# Designing a minibinder against the Sigma D regulator

The target is the Sigma D regulator of Gammaproteobacteria.

Target sequence: MLESCKTAKERWGGVSEIIDRWLNERQALLVIYCKLSGLNAFDSEVDSEVLPEKIQAFCQILVDYISAGHFEVYEQLLKEGKEFNDGGLELAGKIYPKIQATTEMLLNFNDKFDTAAHCNELIDQFPSQLSVVGQALEERFTLEDQLIEVLHNAHKELVV

Starting binder sequence: SVEGWEKEAQEEIFKNLKKRLGPKANEINVRILARLFVETAKQRGASSKEEALEIFEEMAEELQ

Predicted structure:
Amino acid sequence: MLESCKTAKERWGGVSEIIDRWLNERQALLVIYCKLSGLNAFDSEVDSEVLPEKIQAFCQILVDYISAGHFEVYEQLLKEGKEFNDGGLELAGKIYPKIQATTEMLLNFNDKFDTAAHCNELIDQFPSQLSVVGQALEERFTLEDQLIEVLHNAHKELVV
Amino acid sequence: SVEGWEKEAQEEIFKNLKKRLGPKANEINVRILARLFVETAKQRGASSKEEALEIFEEMAEELQ
Repeated sequence: MLESCKTAKERWGGVSEIIDRWLNERQALLVIYCKLSGLNAFDSEVDSEVLPEKIQAFCQILVDYISAGHFEVYEQLLKEGKEFNDGGLELAGKIYPKIQATTEMLLNFNDKFDTAAHCNELIDQFPSQLSVVGQALEERFTLEDQLIEVLHNAHKELVV
Repeated sequence: SVEGWEKEAQEEIFKNLKKRLGPKANEINVRILARLFVETAKQRGASSKEEALEIFEEMAEELQ
């Protein structure tokens, strides 16, 4: 209701808070990915009933992170980019298709391992699929950092 | 292009992760993971190897 009464500095700060919460999800995602990488390395030591639960927890955080990007963070960044109109939207147009390609790869992983039944069916594929996820996340984080820089961080000194 | 302190942090984190995950861990994935940890540390404000390693150790405590 009072969004129209906010200053440019207040609006910029609101987007920063959204980004910060989202990047906390990125950290949680990274920690779980690392835990799964260790379990993968010691398959004989991992309880067959515990591994699917850990994989599903990862899938939930993965989907949450992807969704927050597409349905909240990227929209806020584009809205800010339109406000400042400083060339960031042109770069974003080149970056977004690449982010979308990583979304397809990550959601394909989620489809394969989203339930205990699927995990049990496809567990032999899990080590190689985890590698695919890691590569997709590396590319995605790099692309998202570029968006944040050009659509948000570059404006910090402009919103006095 | 990756700054020098970033490469140094990546190598230190890579060595740490290899020890934690063991000899069977896919080395390519461990390299990817080290880069991801440094990138995450940068987003959290790291601007030096020492800061990045400190943030990594905080995250690594969750690995136990």

Every structure and every effect on binding described here is predicted by computation, not measured.

## The three helices of the binder

The first mutant, p.Leu21Gln + p.Ile32Phe, is predicted to diminish binding relative to the starting design. It makes a hydrophobic position in binder helix 1 polar and places an aromatic ring in helix 2. Neither design can be positioned reliably on the target, so contacts offer no explanation, and the starting design remains the current lead.

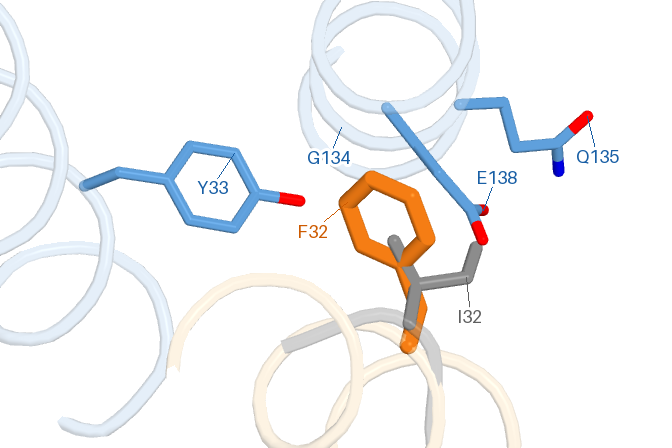
The p.Ile32Phe replacement, with the old side chain in gray, the new one in orange, and target residues Tyr33, Gly134, Gln135 and Glu138 in blue. Dashes in these pictures mark polar contacts in a single prediction; only those that persist from model to model count as bonds in the text.

On its own, p.Leu21Thr is also predicted to diminish binding. The placement is still uncertain, but threonine is smaller, more polar and less suited to a helix than leucine, so helix 1 may lose packing or stability.

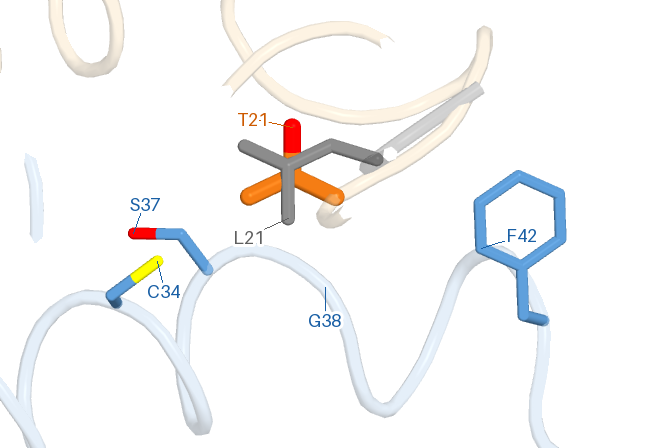
The p.Leu21Thr replacement beside target Cys34, Ser37, Gly38 and Phe42.

For p.Gln43Arg + p.Arg44Leu, the prediction is again diminished binding. The pair shifts a positive charge one position along helix 2 and trades an amide for a hydrophobic group. Without a dependable model of the complex, the cause stays open.

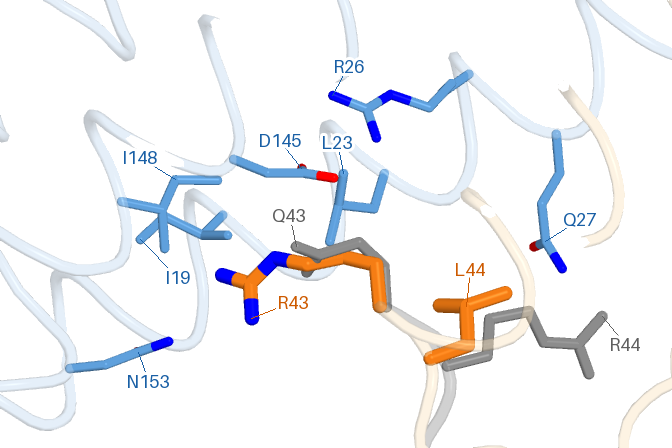
The p.Gln43Arg + p.Arg44Leu pair among target residues including Leu23, Arg26, Gln27 and Asp145.

Combining p.Ile32Gly + p.Gln43Lys is expected to diminish binding as well. Glycine removes a hydrophobic side chain and tends to loosen helices, while lysine adds charge to the same helix. Either could be responsible, and there are no trustworthy contacts to compare.

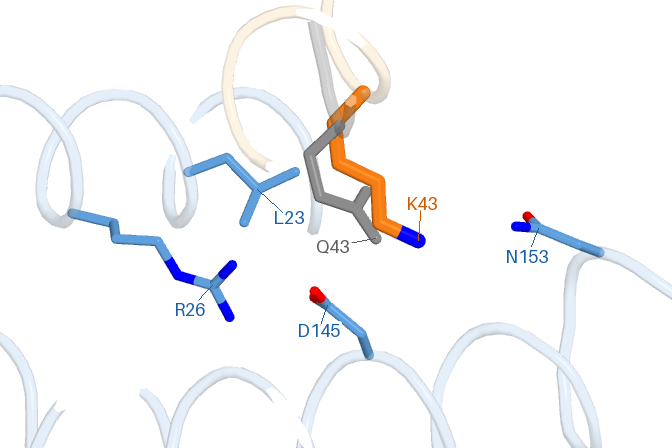
The p.Gln43Lys replacement with target Leu23, Arg26, Asp145 and Asn153.

The mutant p.Asn29Leu + p.Glu62Gln leaves predicted binding about the same. A more hydrophobic helix 2 and one less negative charge on helix 3 do not settle the binder into a definite position, and neither replacement is kept.

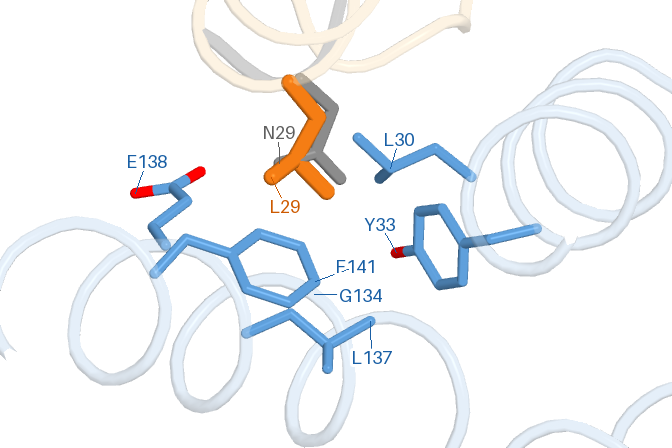
The p.Asn29Leu replacement, with the old binder laid onto the new pose, near target Leu30, Tyr33, Leu137 and Phe141.

Near the end of helix 3, p.Leu63Glu is predicted to diminish binding. Exchanging leucine for a carboxylate may remove useful hydrophobic packing, although the uncertain docking leaves it unclear whether that would be within the binder or against the target.

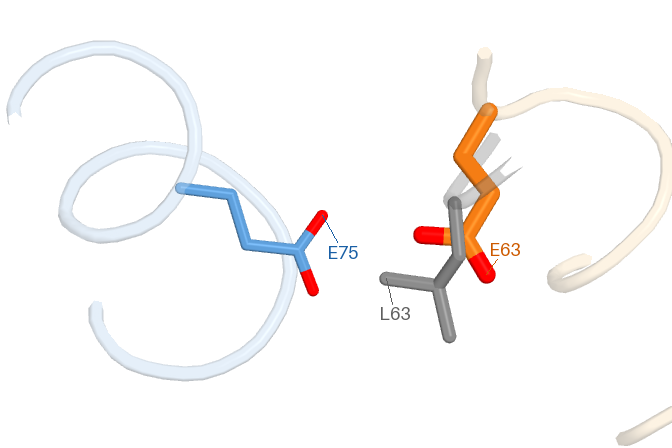
The p.Leu63Glu replacement, with the old binder laid onto the new pose, near target Glu75.

In helix 1, p.Lys7Leu is predicted to boost binding, and this mutant becomes the current lead. The binder now takes up a credible position, yet its Leu7 makes no consistent contact with the target. The benefit is presumably indirect: leucine favors helices and may steady the fold that presents the binding surface.

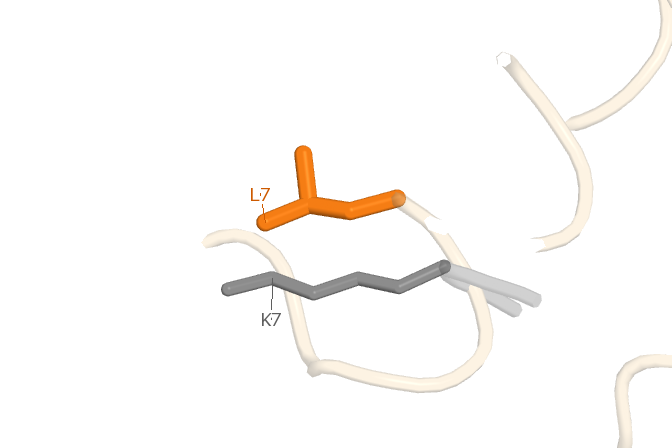
The p.Lys7Leu replacement, with no target residue near enough to be drawn.

## The loop after helix 1 and the adjoining helical face

Made on the Leu7 design, p.Asn26Asp is predicted to diminish binding. Binder Asn26 lies in the loop between helices 1 and 2, where it only grazes target Ser37 and Pro127. With aspartate, the placement becomes uncertain. The side chains are nearly the same shape, which points to the added charge or the lost hydrogen-bond donor as the cause.

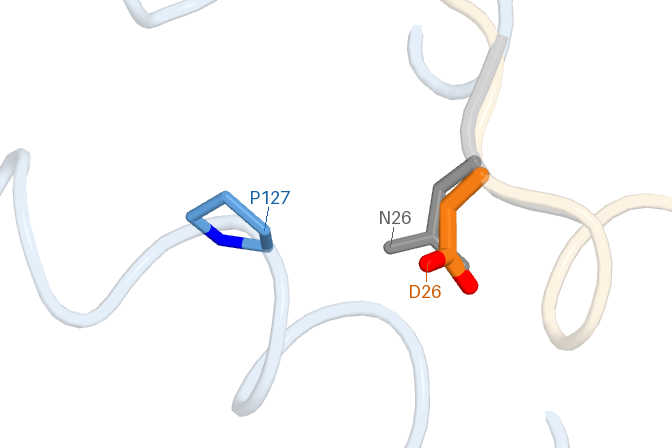
The p.Asn26Asp replacement next to target Pro127.

One position earlier, p.Ala25Asp sharply diminishes predicted binding. Binder Ala25 sits lightly against target Ser37 and Gly38, whereas the mutant has no well-defined binding mode. A larger, charged group may be hard to accommodate so near the target's backbone.

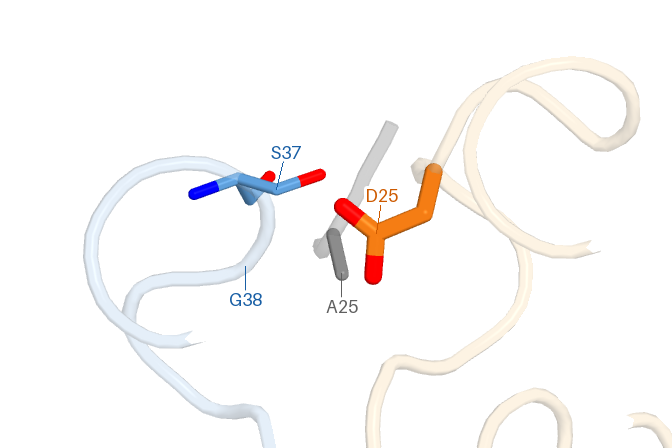
The p.Ala25Asp replacement facing target Ser37 and Gly38.

The helix 2 replacement p.Leu36Val is predicted to diminish binding greatly. Binder Leu36 nestles among target Leu30, Leu137, Glu138 and Phe141, a largely hydrophobic patch, and with valine the complex is no longer reliably modelled. Hydrophobicity alone appears insufficient: valine has a shorter reach, and its branching next to the backbone is less comfortable in a helix.

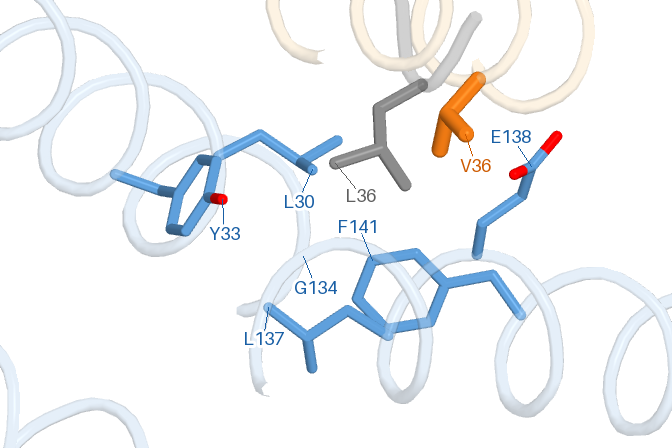
The p.Leu36Val replacement amid target Leu30, Tyr33, Gly134, Leu137, Glu138 and Phe141.

With p.Lys24Tyr + p.Arg35Ser, binding is predicted to diminish. In the current lead, Lys24 just brushes target Asn40, while Arg35 lies against target Glu138 and forms a salt bridge with it. Serine cannot supply that charge pairing, a plausible reason for the mutant's uncertain placement, but the loop tyrosine may also contribute.

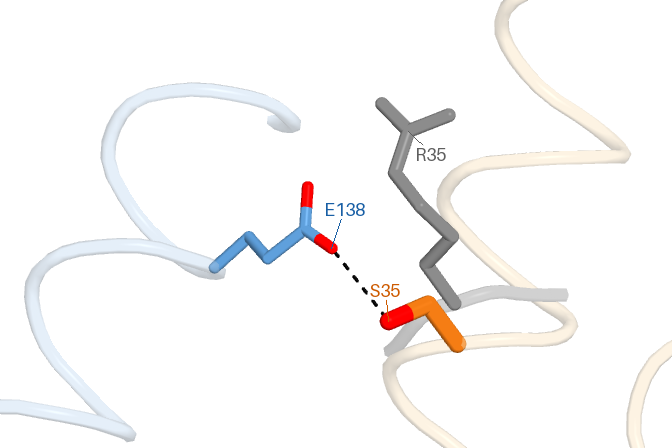
The p.Arg35Ser replacement opposite target Glu138.

The loop mutant p.Ala25Gln is expected to diminish binding severely. Alanine's faint contact with target Ser37 and Gly38 again gives way to an ill-defined complex. Since neutral glutamine and charged aspartate both fare so poorly, size is a likelier common cause than charge.

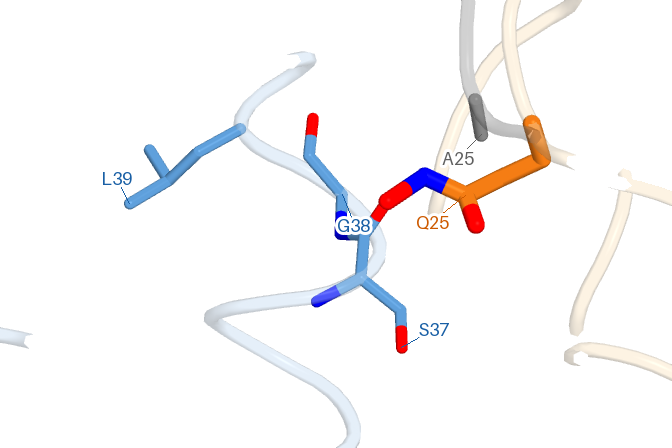
The p.Ala25Gln replacement alongside target Ser37, Gly38 and Leu39.

The pair p.Phe37His + p.Glu62Tyr diminishes computed binding. Binder Phe37 rests on target Leu30 and Cys34, and binder Glu62 hydrogen-bonds to target Gln27 while touching Val31. The mutant cannot be placed with confidence. Histidine may be too polar for the surface that phenylalanine covers, though its effect cannot be separated from that of the bulky tyrosine.

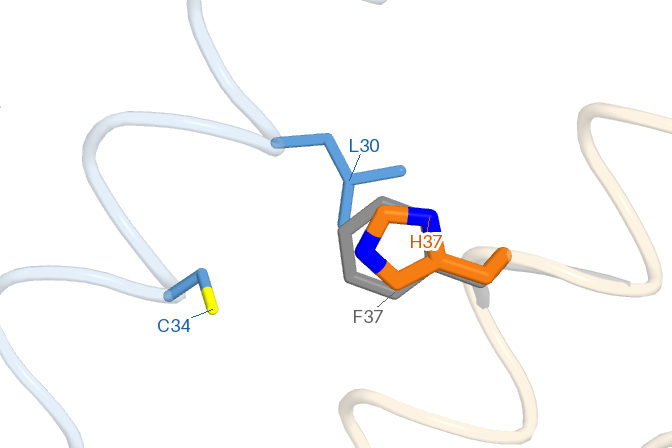
The p.Phe37His replacement, with the mutant laid onto the earlier design's pose, beside target Leu30 and Cys34.

## Helix 2 against the target's helices

The replacement p.Glu39Ile is predicted to boost binding greatly, and it joins Leu7 in the current lead. Binder Glu39 contacts target Phe141 and hydrogen-bonds to the side chain and backbone of Thr142, but it also brings its negative charge close to target Asp145. Isoleucine gives up those bonds and leans on target Glu138. Relief of charge repulsion, together with nonpolar packing, probably outweighs the loss.

The effect extends along the interface. Binder Asn26 gains a main-chain hydrogen bond with the backbone of target Ser37, and binder Asn29 now hydrogen-bonds to target Tyr33 and packs against Leu130.

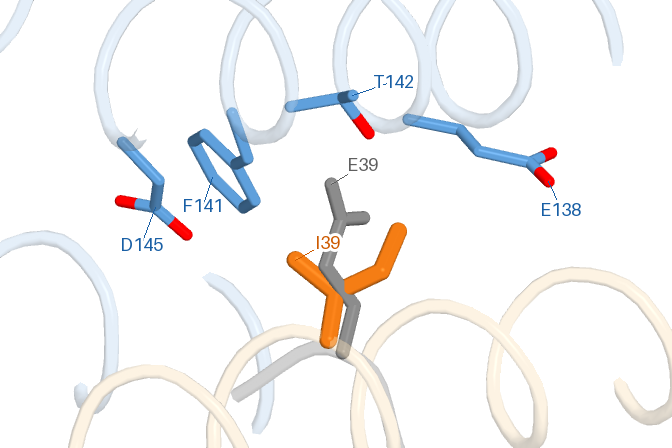
The p.Glu39Ile replacement with target Glu138, Phe141, Thr142 and Asp145.

For p.Asn16Asp + p.Ile39Lys, predicted binding diminishes steeply. Binder position 16 has no lasting target contact with either side chain. Lys39 trades isoleucine's packing against target Glu138 for contact with Phe141 and a hydrogen bond to Thr142, much like the earlier glutamate. Binder Asn26 loses its backbone bond to target Ser37, and binder Asn29 its bonds to target Tyr33 and the Pro127 backbone. Despite the acidic surroundings, position 39 seems to suit a compact hydrophobic residue better than either charge, although an indirect effect of Asp16 cannot be excluded.

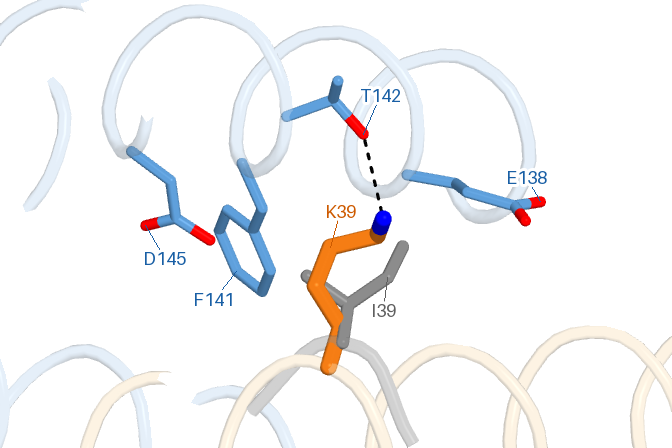
The p.Ile39Lys replacement with target Glu138, Phe141, Thr142 and Asp145.

Together, p.Leu33Ser + p.Glu62Gly are predicted to boost binding, and both pass into the current lead. Binder Leu33 touches target Leu30, Tyr33 and Cys34; serine gives up Leu30, keeps the others and adds a hydrogen bond to target Ser37. In helix 3, Gly62 forgoes glutamate's contacts with target Gln27 and Val31, and its backbone hydrogen-bonds to target Lys35.

Elsewhere, binder Leu17 takes over from Leu21 against target Cys34, binder Ala25 settles onto target Gly38, and the backbone of binder Asn29 bonds to target Ser37. Smaller side chains may let the surfaces sit closer together, but neither replacement can be credited alone.

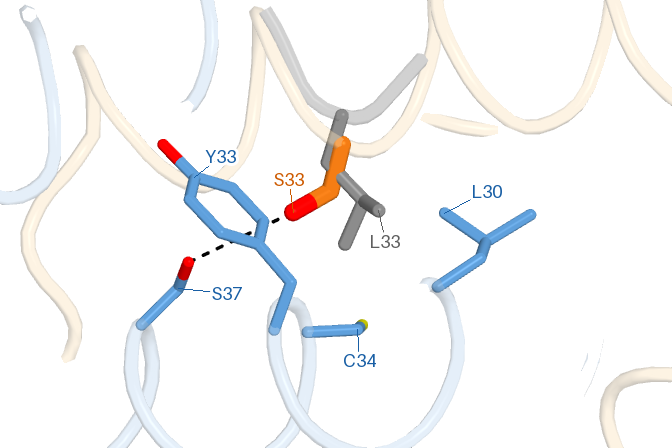
The p.Leu33Ser replacement against target Leu30, Tyr33, Cys34 and Ser37.

Early in helix 2, p.Asn29Ser is predicted to diminish binding greatly. Binder Asn29 hydrogen-bonds to target Tyr33 and Ser131, to the backbones of Pro127 and Ser131, and through its own backbone to Ser37. It also packs against target Ser37, Leu130 and Ser131. The serine mutant has no dependable placement, probably because a short hydroxyl group cannot span a network served by an amide that both donates and accepts hydrogen bonds. The earlier neutral result with leucine here involves a second replacement and a design with no settled interface to lose.

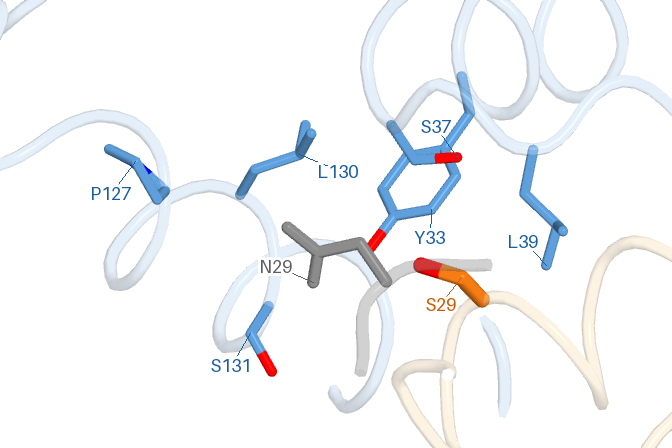
The p.Asn29Ser replacement among target Tyr33, Ser37, Leu39, Pro127, Leu130 and Ser131.

## Helix 3 and the loop beside target Cys34 to Gly38

In helix 3, p.Leu63Asn is expected to diminish binding. Binder Leu63 lies against target Cys34, whereas asparagine touches Val31 instead. Its backbone gains a hydrogen bond to target Lys35, but binder Gly62 loses its own bond to that residue. The net cost appears to be hydrophobic packing, in keeping with the earlier result for glutamate at this position.

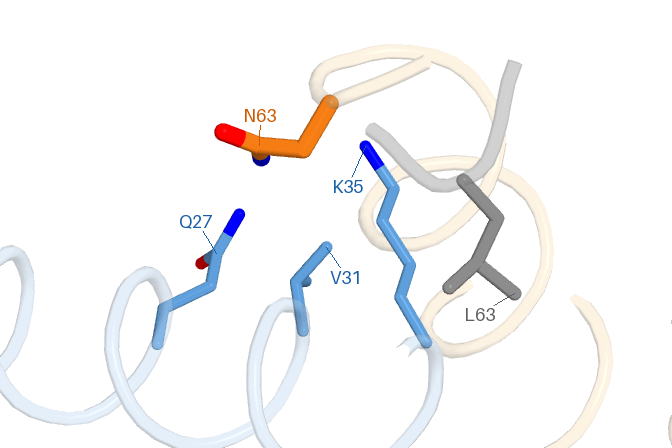
The p.Leu63Asn replacement, with the old binder laid onto the new pose, near target Gln27, Val31 and Lys35.

The mutant p.Ala25Gly leaves predicted binding essentially unchanged and is not carried forward. Alanine's packing against target Gly38 fades to a glancing contact with Ser37 and Gly38. Binder Asn29 loses its hydrogen bonds to target Tyr33 and Ser37, while binder Ile32 gains contact with target Glu138, perhaps in compensation. Set beside aspartate and glutamine, glycine supports the inference that position 25 chiefly needs to be small.

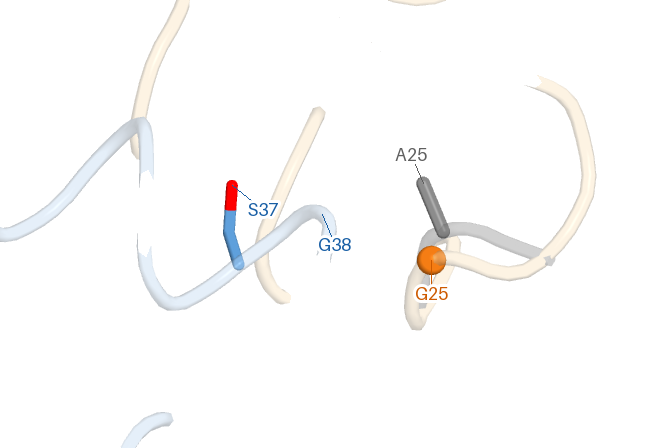
The p.Ala25Gly replacement facing target Ser37 and Gly38.

## The interface as a whole

The best design overall carries p.Lys7Leu + p.Leu33Ser + p.Glu39Ile + p.Glu62Gly. It is predicted to bind far better than the starting design, and its interface is modelled with confidence.

Final binder sequence: SVEGWELEAQEEIFKNLKKRLGPKANEINVRISARLFVITAKQRGASSKEEALEIFEEMAEGLQ

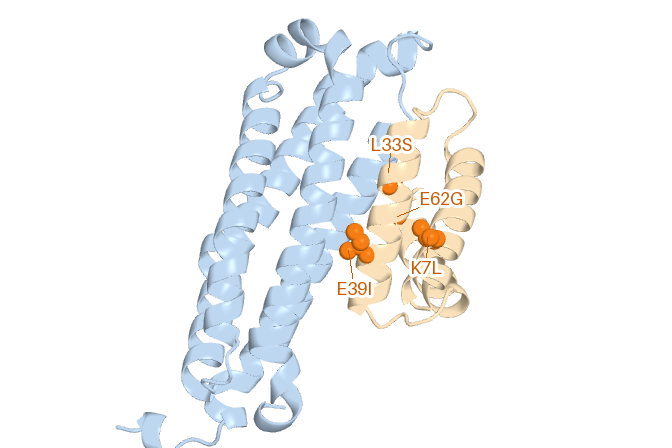
The final complex, with the target in pale blue, the binder in pale orange and the side chains that differ from the start as orange spheres.

The predictions favor an interface carried by binder helix 2 and centered on hydrophobic side chains. Leu36 reaches target Leu30, Tyr33, Leu137, Glu138 and Phe141. Around it, binder Ile32 covers target Tyr33, Ser131 and Gly134, binder Phe37 meets target Leu30 and Cys34, and binder Ile39 lies on target Glu138 and Phe141. From the flanking helices, Leu17 and Leu63 close on target Cys34, Leu21 on target Gly38 and Met59 on target Gln27. Away from the interface, leucine is preferred to lysine at binder position 7.

Polar contacts border this center. The models favor asparagine at binder position 29 for the network around target Tyr33, Ser37, Pro127 and Ser131, supported by a loop with alanine or glycine at 25 and asparagine at 26. Binder Ser33 and Gly62 are favored as a pair. Binder Arg35 and Lys24 form salt bridges with target Glu138 and Asp47, respectively, and binder Gln43 and Arg44 hydrogen-bond to target Asp145 and Gln27, although none of these binder residues is tested alone.

The predictions argue most strongly against side chains larger than alanine at binder position 25, shortening Asn29 or Leu36, and charge at position 39, particularly an acid near target Asp145. They also disfavor aspartate at binder position 26 and polar substitutes for Leu21 and Leu63.